Interviewer: What is the target?

Designer: A bacterial protein of the nuclear transport factor 2 family, or possibly one domain of it. The site is a helical face bordered by loops and a strand.

Interviewer: The target sequence is MTGSAPHGAGSIEADIDRKAIALEYLKRLDRGGDFFELFDEHIQFFFPKIGIVNGLDAVKAAFGKIASLLAGITHDYAYFNYVVNGDTVVVEGTSAGTTADGVEFRAGVTHAGRWCDVFEIRDGRIQRLFVYLDPDYAGKDTGRYPWMASTES

The starting minibinder is MSKFIKRLLDIVETLPKEEQIEIAKELEKKYSLEELEEIFKEAIKHPGNINEFILYIQSAIRSKR

Modelled complex:
């Protein structure tokens, strides 16, 4: 490939490039790599219970707090569901891991581990990352929900 | 091209087999025989499970020869 102007208007290539940046973020997150390199200086980030955080320095601090909840996490890279429109990439999937205090979680087995990340990606950098998931990985708050409290097995 | 192909194959690995076939069909429509051969060469080296993609690309190459 020449790597020149978009081939045939370039929609598939541009979509692949954006998806690849989103996937690289998840891989670096799981492997302890520097995923902050993928972020724009003015990134806007959302995480449940933290809220919206603006700018790379503040986002780094937020990730530090999130990381303190976990001993490890692995995202399940097979069977992602992608929805793409222009700069926006939505990725839905599953994960498994262990909390910092030793509680295991796994989508489909425990209540936690299903996630949805909404990215805006321009100029090879993540401009916006809104993360939608249940942040109670350990299940400390699950007893208050009537659809969970009814299980006795 | 080499960077794009690596990105492409990493994405294909995350797709169910039906979608692996769909993206391969889109590439067949847009890309030349030489481009598809380059993609195939890298795809057979790829460590992830992209078998449906590989099979379709191989078939597409045979059709264009």
């Amino acid at each position: 490939m020449t790597g020149s102007a978009p081939h045939g208007a370039g929609s598939i290539e541009a979509d692949i490039d954006r998806k690849a940046i989103a996937l690289e973020y998840l891989k670096r997150l799981d492997r302890g790599g520097d995923f902050f390199e993928l972020f724009d200086e003015h990134i806007q980030f959302f995480f449940p219970k933290i809220g919206i955080v603006n700018g790379l320095d503040a986002v780094k601090a937020a990730f530090g707090k999130i990381a303190s909840l976990l001993a490890g996490i692995t995202h399940d890279y097979a069977y992602f569901n992608y929805v793409v429109n222009g700069d926006t990439v939505v990725v839905e999937g599953t994960s498994a891991g262990t909390t910092a205090d030793g509680v295991e979680f796994r989508a489909g087995v425990t209540h936690a581990g299903r996630w949805c990340d909404v990215f805006e990606i321009r100029d090879g950098r993540i401009q916006r990352l809104f993360v939608y998931l249940d942040p109670d990985y350990a299940g400390k708050d699950t007893g208050r929900y009537p659809w969970m409290a009814s299980t006795e097995s | 091209m080499s960077k794009f192909i690596k990105r492409l194959l990493d994405i294909v690995e995350t797709l169910p087999k039906e979608e692996q076939i769909e993206i391969a069909k889109e590439l067949e429509k847009k890309y030349s025989l030489e481009e598809l051969e380059e993609i195939f060469k890298e795809a057979i080296k790829h460590p992830g499970n992209i078998n449906e993609f590989i099979l379709y690309i191989q078939s597409a190459i045979r059709s264009k020869r």

How do they meet?

Designer: The binder's first helix lies along target Ile16, Asp17, Ala20 and Leu23, ending near target Tyr82. Its second helix reaches target Ile12. All structures and effects on binding here are computed, judged by a prediction model rather than measured.

Interviewer: What does the binder mutation p.Thr14Trp do?

Designer: It brings a large predicted loss. Thr14, in the first helix, touches target Leu23 and Tyr77 and hydrogen-bonds to target Tyr82. With tryptophan, the model cannot place the binder reliably. The bulky ring probably doesn't fit where a small hydroxyl-bearing side chain does.

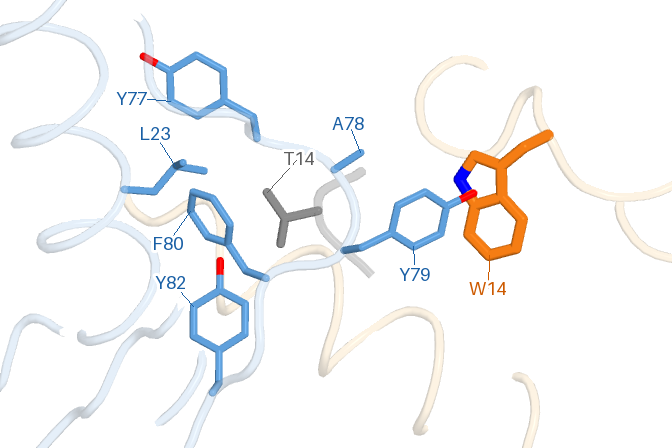
p.Thr14Trp overlaid on the earlier pose near target Leu23, Tyr77 and Tyr82, with the old side chain gray, the new one orange and target residues blue. Throughout, dashed lines are the polar contacts of just the one model drawn; the discussion ignores those that don't recur across predictions.

Interviewer: And p.Lys17Pro?

Designer: The modelled interface improves, and this becomes the working design. Lys17, at the start of the second helix, has no lasting contact, whereas proline rests against target Tyr79. Binder Lys30 also gains contact with target Glu13. Proline suits both helix starts and aromatic faces, and either could help.

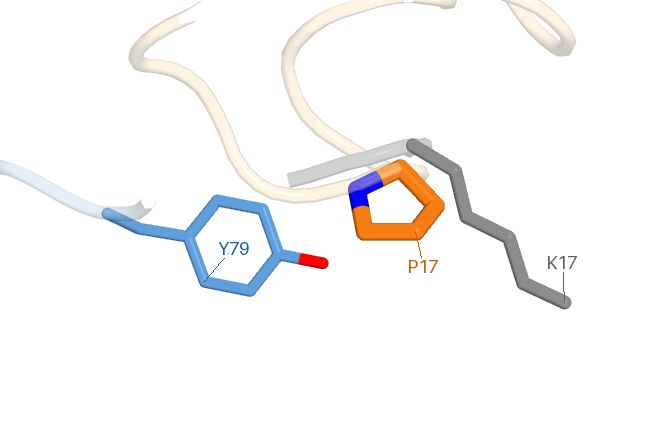
p.Lys17Pro beside target Tyr79.

Interviewer: What about p.Phe40Asp?

Designer: That design is less likely to bind, by the model. Neither residue at this third-helix position holds the target, though binder Thr14 stops leaning on target Tyr82. Replacing an aromatic ring with a charge may disturb the binder's own packing.

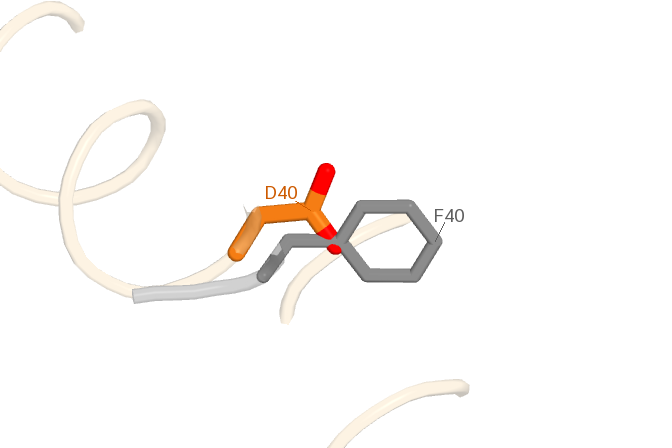
p.Phe40Asp, with no target residue within drawing range.

Interviewer: How does p.Ile23Gln fare?

Designer: The modelled interface deteriorates sharply. Ile23, in the second helix, lies against target Ile16, and with glutamine no dependable binding arrangement emerges. Losing that hydrophobic contact seems costly in this sequence context.

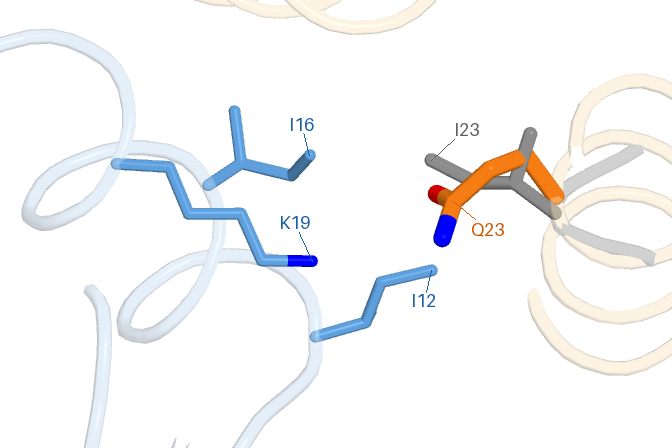
p.Ile23Gln overlaid on the earlier pose near target Ile12, Ile16 and Lys19.

Interviewer: What happens with p.Phe4Asp?

Designer: Binding becomes far less likely, by the model. Phe4, early in the first helix, covers target Glu13 and Ile16. The aspartate design has no trustworthy placement, plausibly because it removes that cover and puts negative charge near target Glu13 and Asp17.

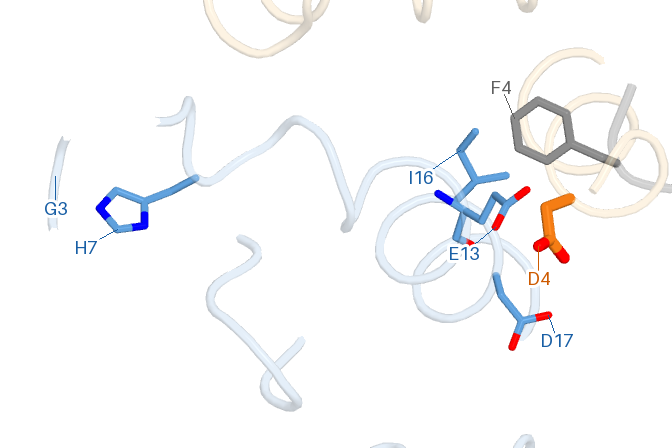
p.Phe4Asp overlaid on the earlier pose near target Glu13, Ile16 and Asp17.

Interviewer: And p.Arg7Lys/p.Ile11Val/p.Ile23Gln together?

Designer: A large predicted loss. In the working design, first-helix Arg7 forms a salt bridge with target Asp17, Ile11 nestles among target Ile16, Lys19, Ala20 and Leu23, and Ile23 meets target Ile16. Now the binder sits differently, and none of the replacements keeps a consistent contact. This design cannot apportion the blame.

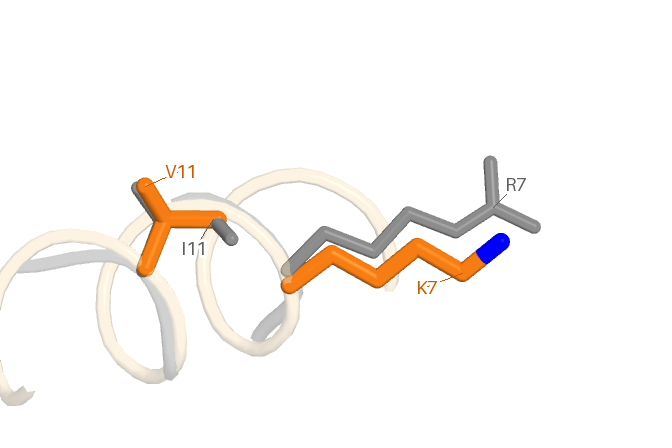
p.Arg7Lys and p.Ile11Val, with the earlier binder overlaid on this design's pose and no target residue within drawing range.

Interviewer: What comes of p.Leu8Met/p.Lys30Gln/p.Glu35Leu?

Designer: The modelled interface deteriorates badly. First-helix Leu8 touches target Ile16, second-helix Lys30 makes a salt bridge with target Glu13, and third-helix Glu35 has no regular partner. After the mutations, the binder's position is uncertain. Glutamine cannot keep the charge pair, but the other mutations may matter too.

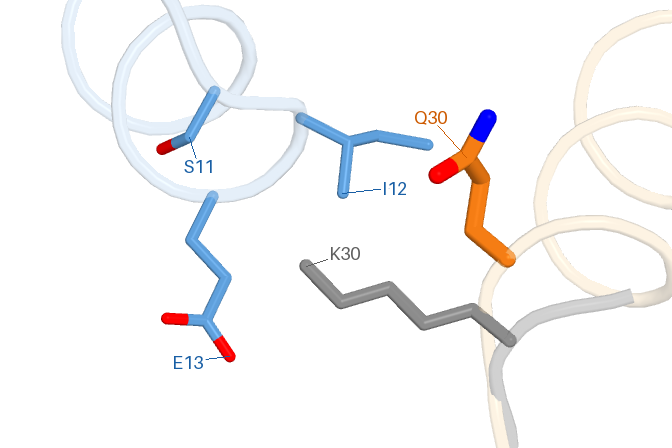
p.Lys30Gln near target Ser11, Ile12 and Glu13.

Interviewer: How about p.Ile11Val/p.Ile23Gln/p.Ile44Glu?

Designer: It gives a predicted gain and becomes the working design. The smaller Val11 keeps target Lys19 and Ala20 and reaches target Tyr82, with less hold on target Ile16 and Leu23. Gln23 only grazes the target, and third-helix position 44 stays out of contact. Binder Lys30 shifts its packing from target Glu13 to Ile12, and binder Thr14 loses packing against target Tyr82.

The contacts don't explain the gain, and no single mutation can take credit. Since p.Ile23Gln alone is a large predicted loss, its effect apparently depends on its companions.

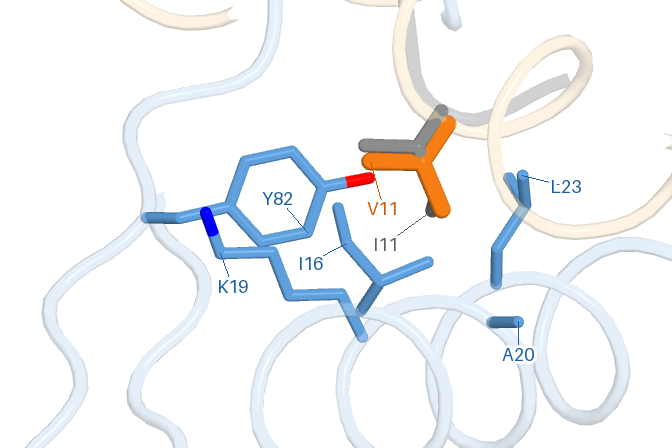
p.Ile11Val among target Ile16, Lys19, Ala20, Leu23 and Tyr82.

Interviewer: What does p.Arg7Met/p.Pro17Lys/p.Glu26Asp do?

Designer: By the model, it is much less likely to bind. The binder adopts another position. Met7 lacks the salt bridge to target Asp17, Lys17 merely brushes that aspartate where proline met target Tyr79, and second-helix Asp26 loses a faint touch on target Ile12. Either of the first two losses could be important.

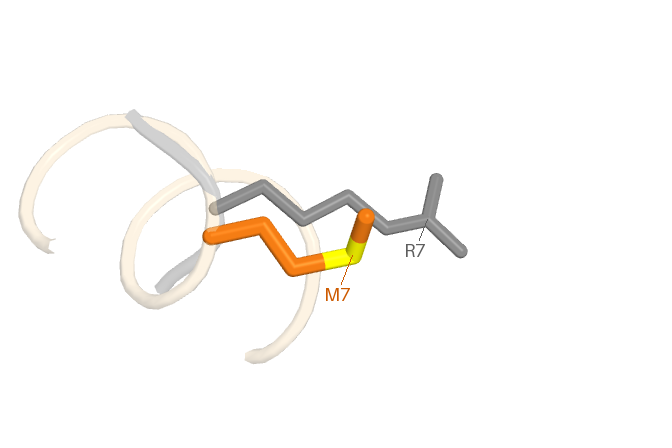
p.Arg7Met, with the earlier binder overlaid on this design's pose and no target residue within drawing range.

Interviewer: And p.Arg7Lys alone?

Designer: The predicted loss is large. Arg7 pairs with target Asp17 and lies over target Ala20, but with lysine the model finds no convincing complex. Positive charge evidently isn't enough. Arginine's longer reach and flat guanidinium group, which can donate paired hydrogen bonds, probably matter.

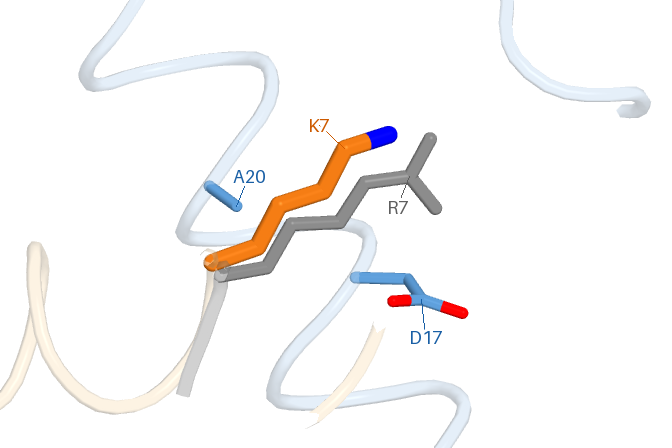
p.Arg7Lys overlaid on the earlier pose near target Asp17 and Ala20.

Interviewer: What about p.Asp10Val?

Designer: The modelled interface deteriorates greatly. Asp10, in the first helix, only skims target Leu23, yet valine leaves the docking unresolved. So light a contact doesn't explain this. Valine's poorer fit to helices, or lost attraction to nearby target Lys27, might contribute.

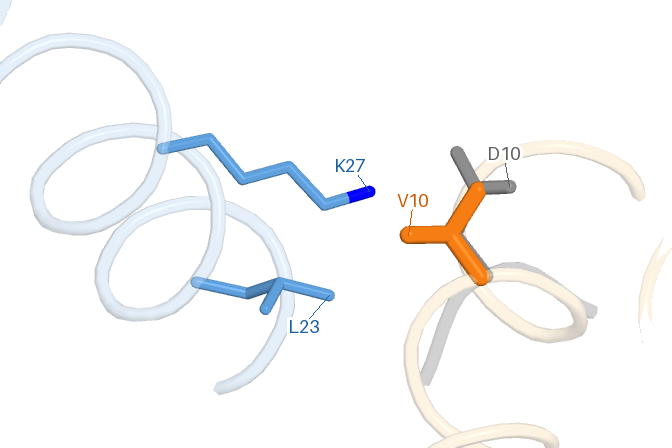
p.Asp10Val overlaid on the earlier pose near target Leu23 and Lys27.

Interviewer: How does p.Pro16Leu turn out?

Designer: It is far less likely to bind, by the model. Pro16, in the loop between the first two helices, sits against target Tyr79. With leucine there is no reliable placement. Proline's rigid ring may both shape the turn and present a compact surface to the tyrosine.

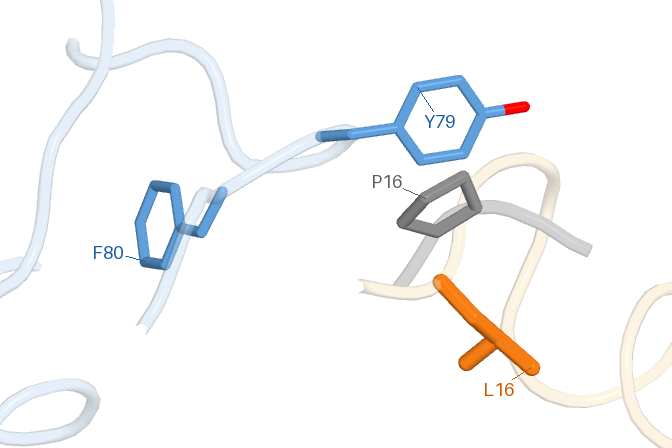
p.Pro16Leu overlaid on the earlier pose near target Tyr79 and Phe80.

Interviewer: And p.Arg7Pro?

Designer: A heavy predicted loss. Proline cannot supply the salt bridge to target Asp17, and the model no longer settles on a complex. Within the first helix, proline probably disrupts backbone hydrogen bonding as well.

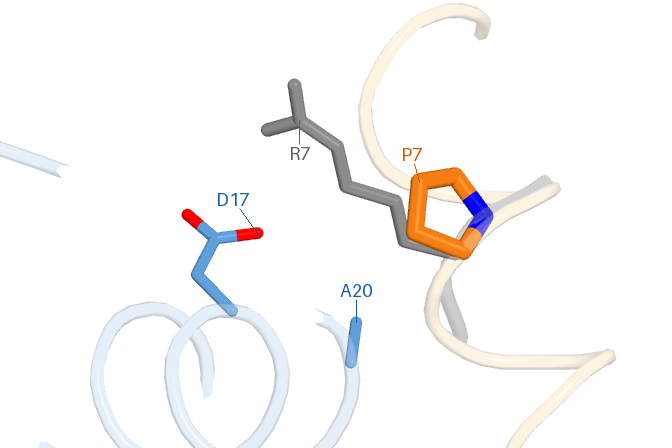
p.Arg7Pro overlaid on the earlier pose near target Asp17 and Ala20.

Interviewer: What follows from p.Phe4His/p.Gln23Glu/p.Tyr31Leu?

Designer: The modelled interface deteriorates severely, leaving no credible arrangement. Histidine is more polar than the Phe4 covering target Ile16. Glutamate adds charge where Gln23 skirts target Ile12, Ile16 and Lys19. Leucine lacks the hydroxyl with which binder loop residue Tyr31 can hydrogen-bond to target Glu13. Their separate effects are unknown.

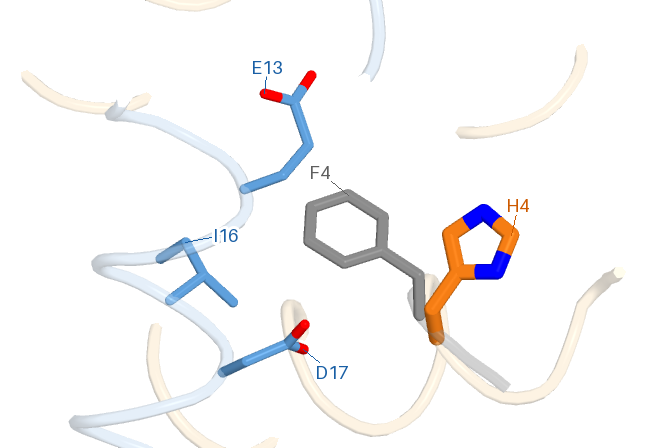
p.Phe4His overlaid on the earlier pose near target Glu13, Ile16 and Asp17.

Interviewer: What about p.Arg7Gln?

Designer: Binding is much less likely, by the model. The binder docks differently, and Gln7 keeps neither target Asp17 nor Ala20. Glutamine can hydrogen-bond but is shorter and neutral. Together with lysine and proline, it suggests a specific need for arginine.

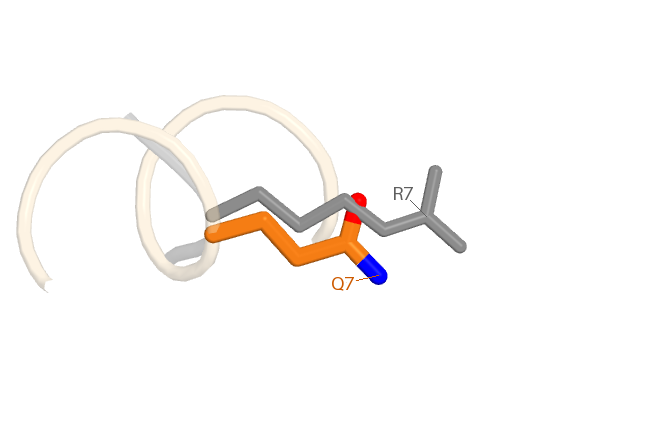
p.Arg7Gln, with the earlier binder overlaid on this design's pose and no target residue within drawing range.

Interviewer: How does p.Ile54Lys do?

Designer: The modelled interface improves, making this the working design. Position 54, in the fourth helix, has no persistent target contact before or after, so the contacts offer no explanation. An indirect effect on the binder's fold or charge is possible.

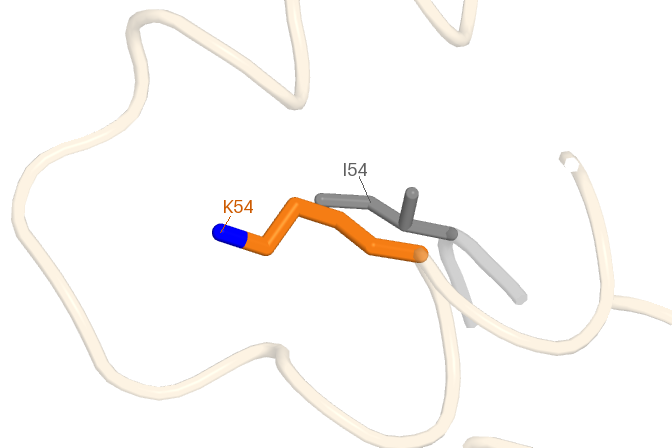
p.Ile54Lys, with no target residue within drawing range.

Interviewer: And p.Val11Arg?

Designer: That carries a large predicted loss. Val11 fits among target Ile16, Lys19, Ala20 and Tyr82, while arginine leaves the binder without a dependable position. A long, charged side chain probably crowds a spot that accommodates valine or isoleucine.

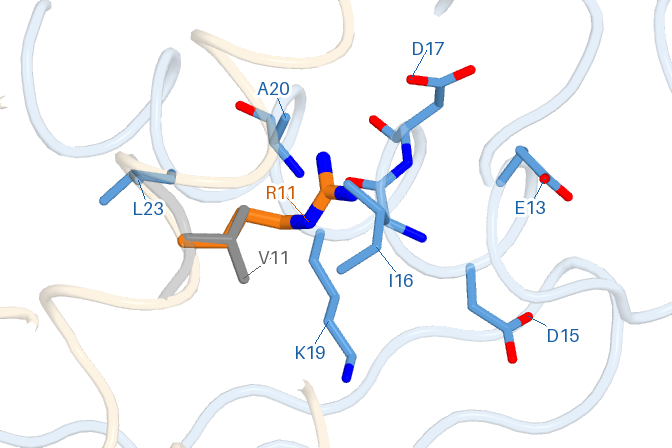
p.Val11Arg overlaid on the earlier pose near target Ile16, Lys19, Ala20 and Leu23.

Interviewer: What does p.Leu15Val do?

Designer: The design is far less likely to bind, by the model. Both residues at this loop position touch target Tyr82, and binder Thr14 even gains a backbone hydrogen bond with target Tyr79. The contacts don't account for the loss, though the shorter, branched valine may alter the loop's shape.

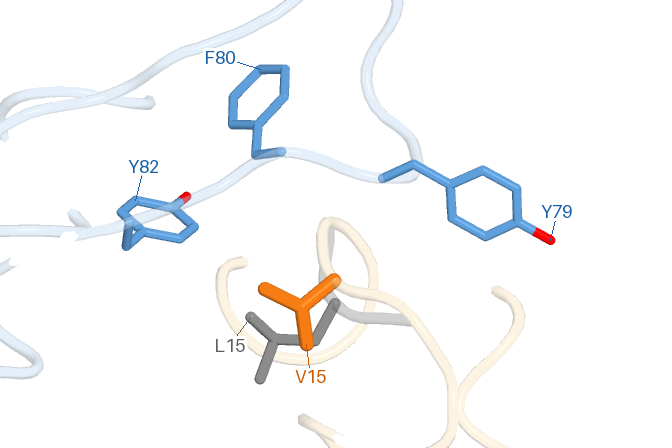
p.Leu15Val near target Tyr79, Phe80 and Tyr82.

Interviewer: Which design is best overall?

Designer: The one carrying p.Ile11Val/p.Lys17Pro/p.Ile23Gln/p.Ile44Glu/p.Ile54Lys. It shows a large predicted gain over the start, and the model is confident in its interface. Its sequence is MSKFIKRLLDVVETLPPEEQIEQAKELEKKYSLEELEEIFKEAEKHPGNINEFKLYIQSAIRSKR

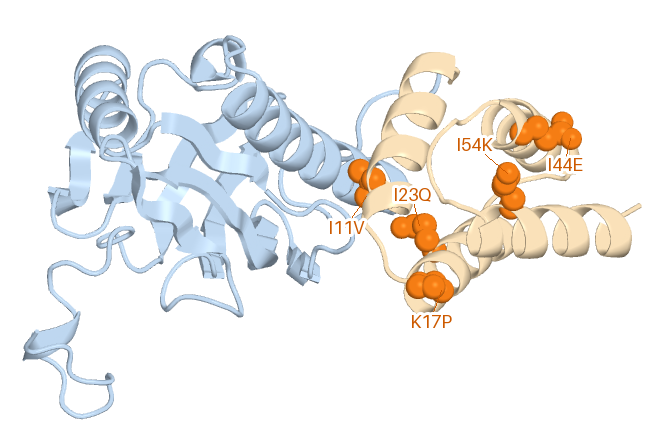
The final complex, with the target pale blue, the binder pale orange and side chains that differ from the start as orange spheres.

Interviewer: So what does this target want from a binder?

Designer: The predictions favor hydrophobic cover for target Ile16, from binder Phe4, Leu8 and a compact residue at position 11, with arginine at position 7 pairing with target Asp17. At the target's aromatic patch, they favor binder Thr14 hydrogen-bonding to Tyr82 and the Phe80 backbone, binder Leu15 against Tyr82, and binder prolines 16 and 17 against Tyr79. Binder Lys30 and Tyr31 give target Glu13 a salt bridge and a hydrogen bond, though neither is mutated alone.

They disfavor replacing binder Arg7, even with lysine, putting bulky residues at positions 11 or 14, introducing aspartate at 4 or 40, and exchanging Asp10 or Leu15 for valine or Pro16 for leucine. Glutamine at binder position 23 is favored only in combination, alongside Val11 and Glu44.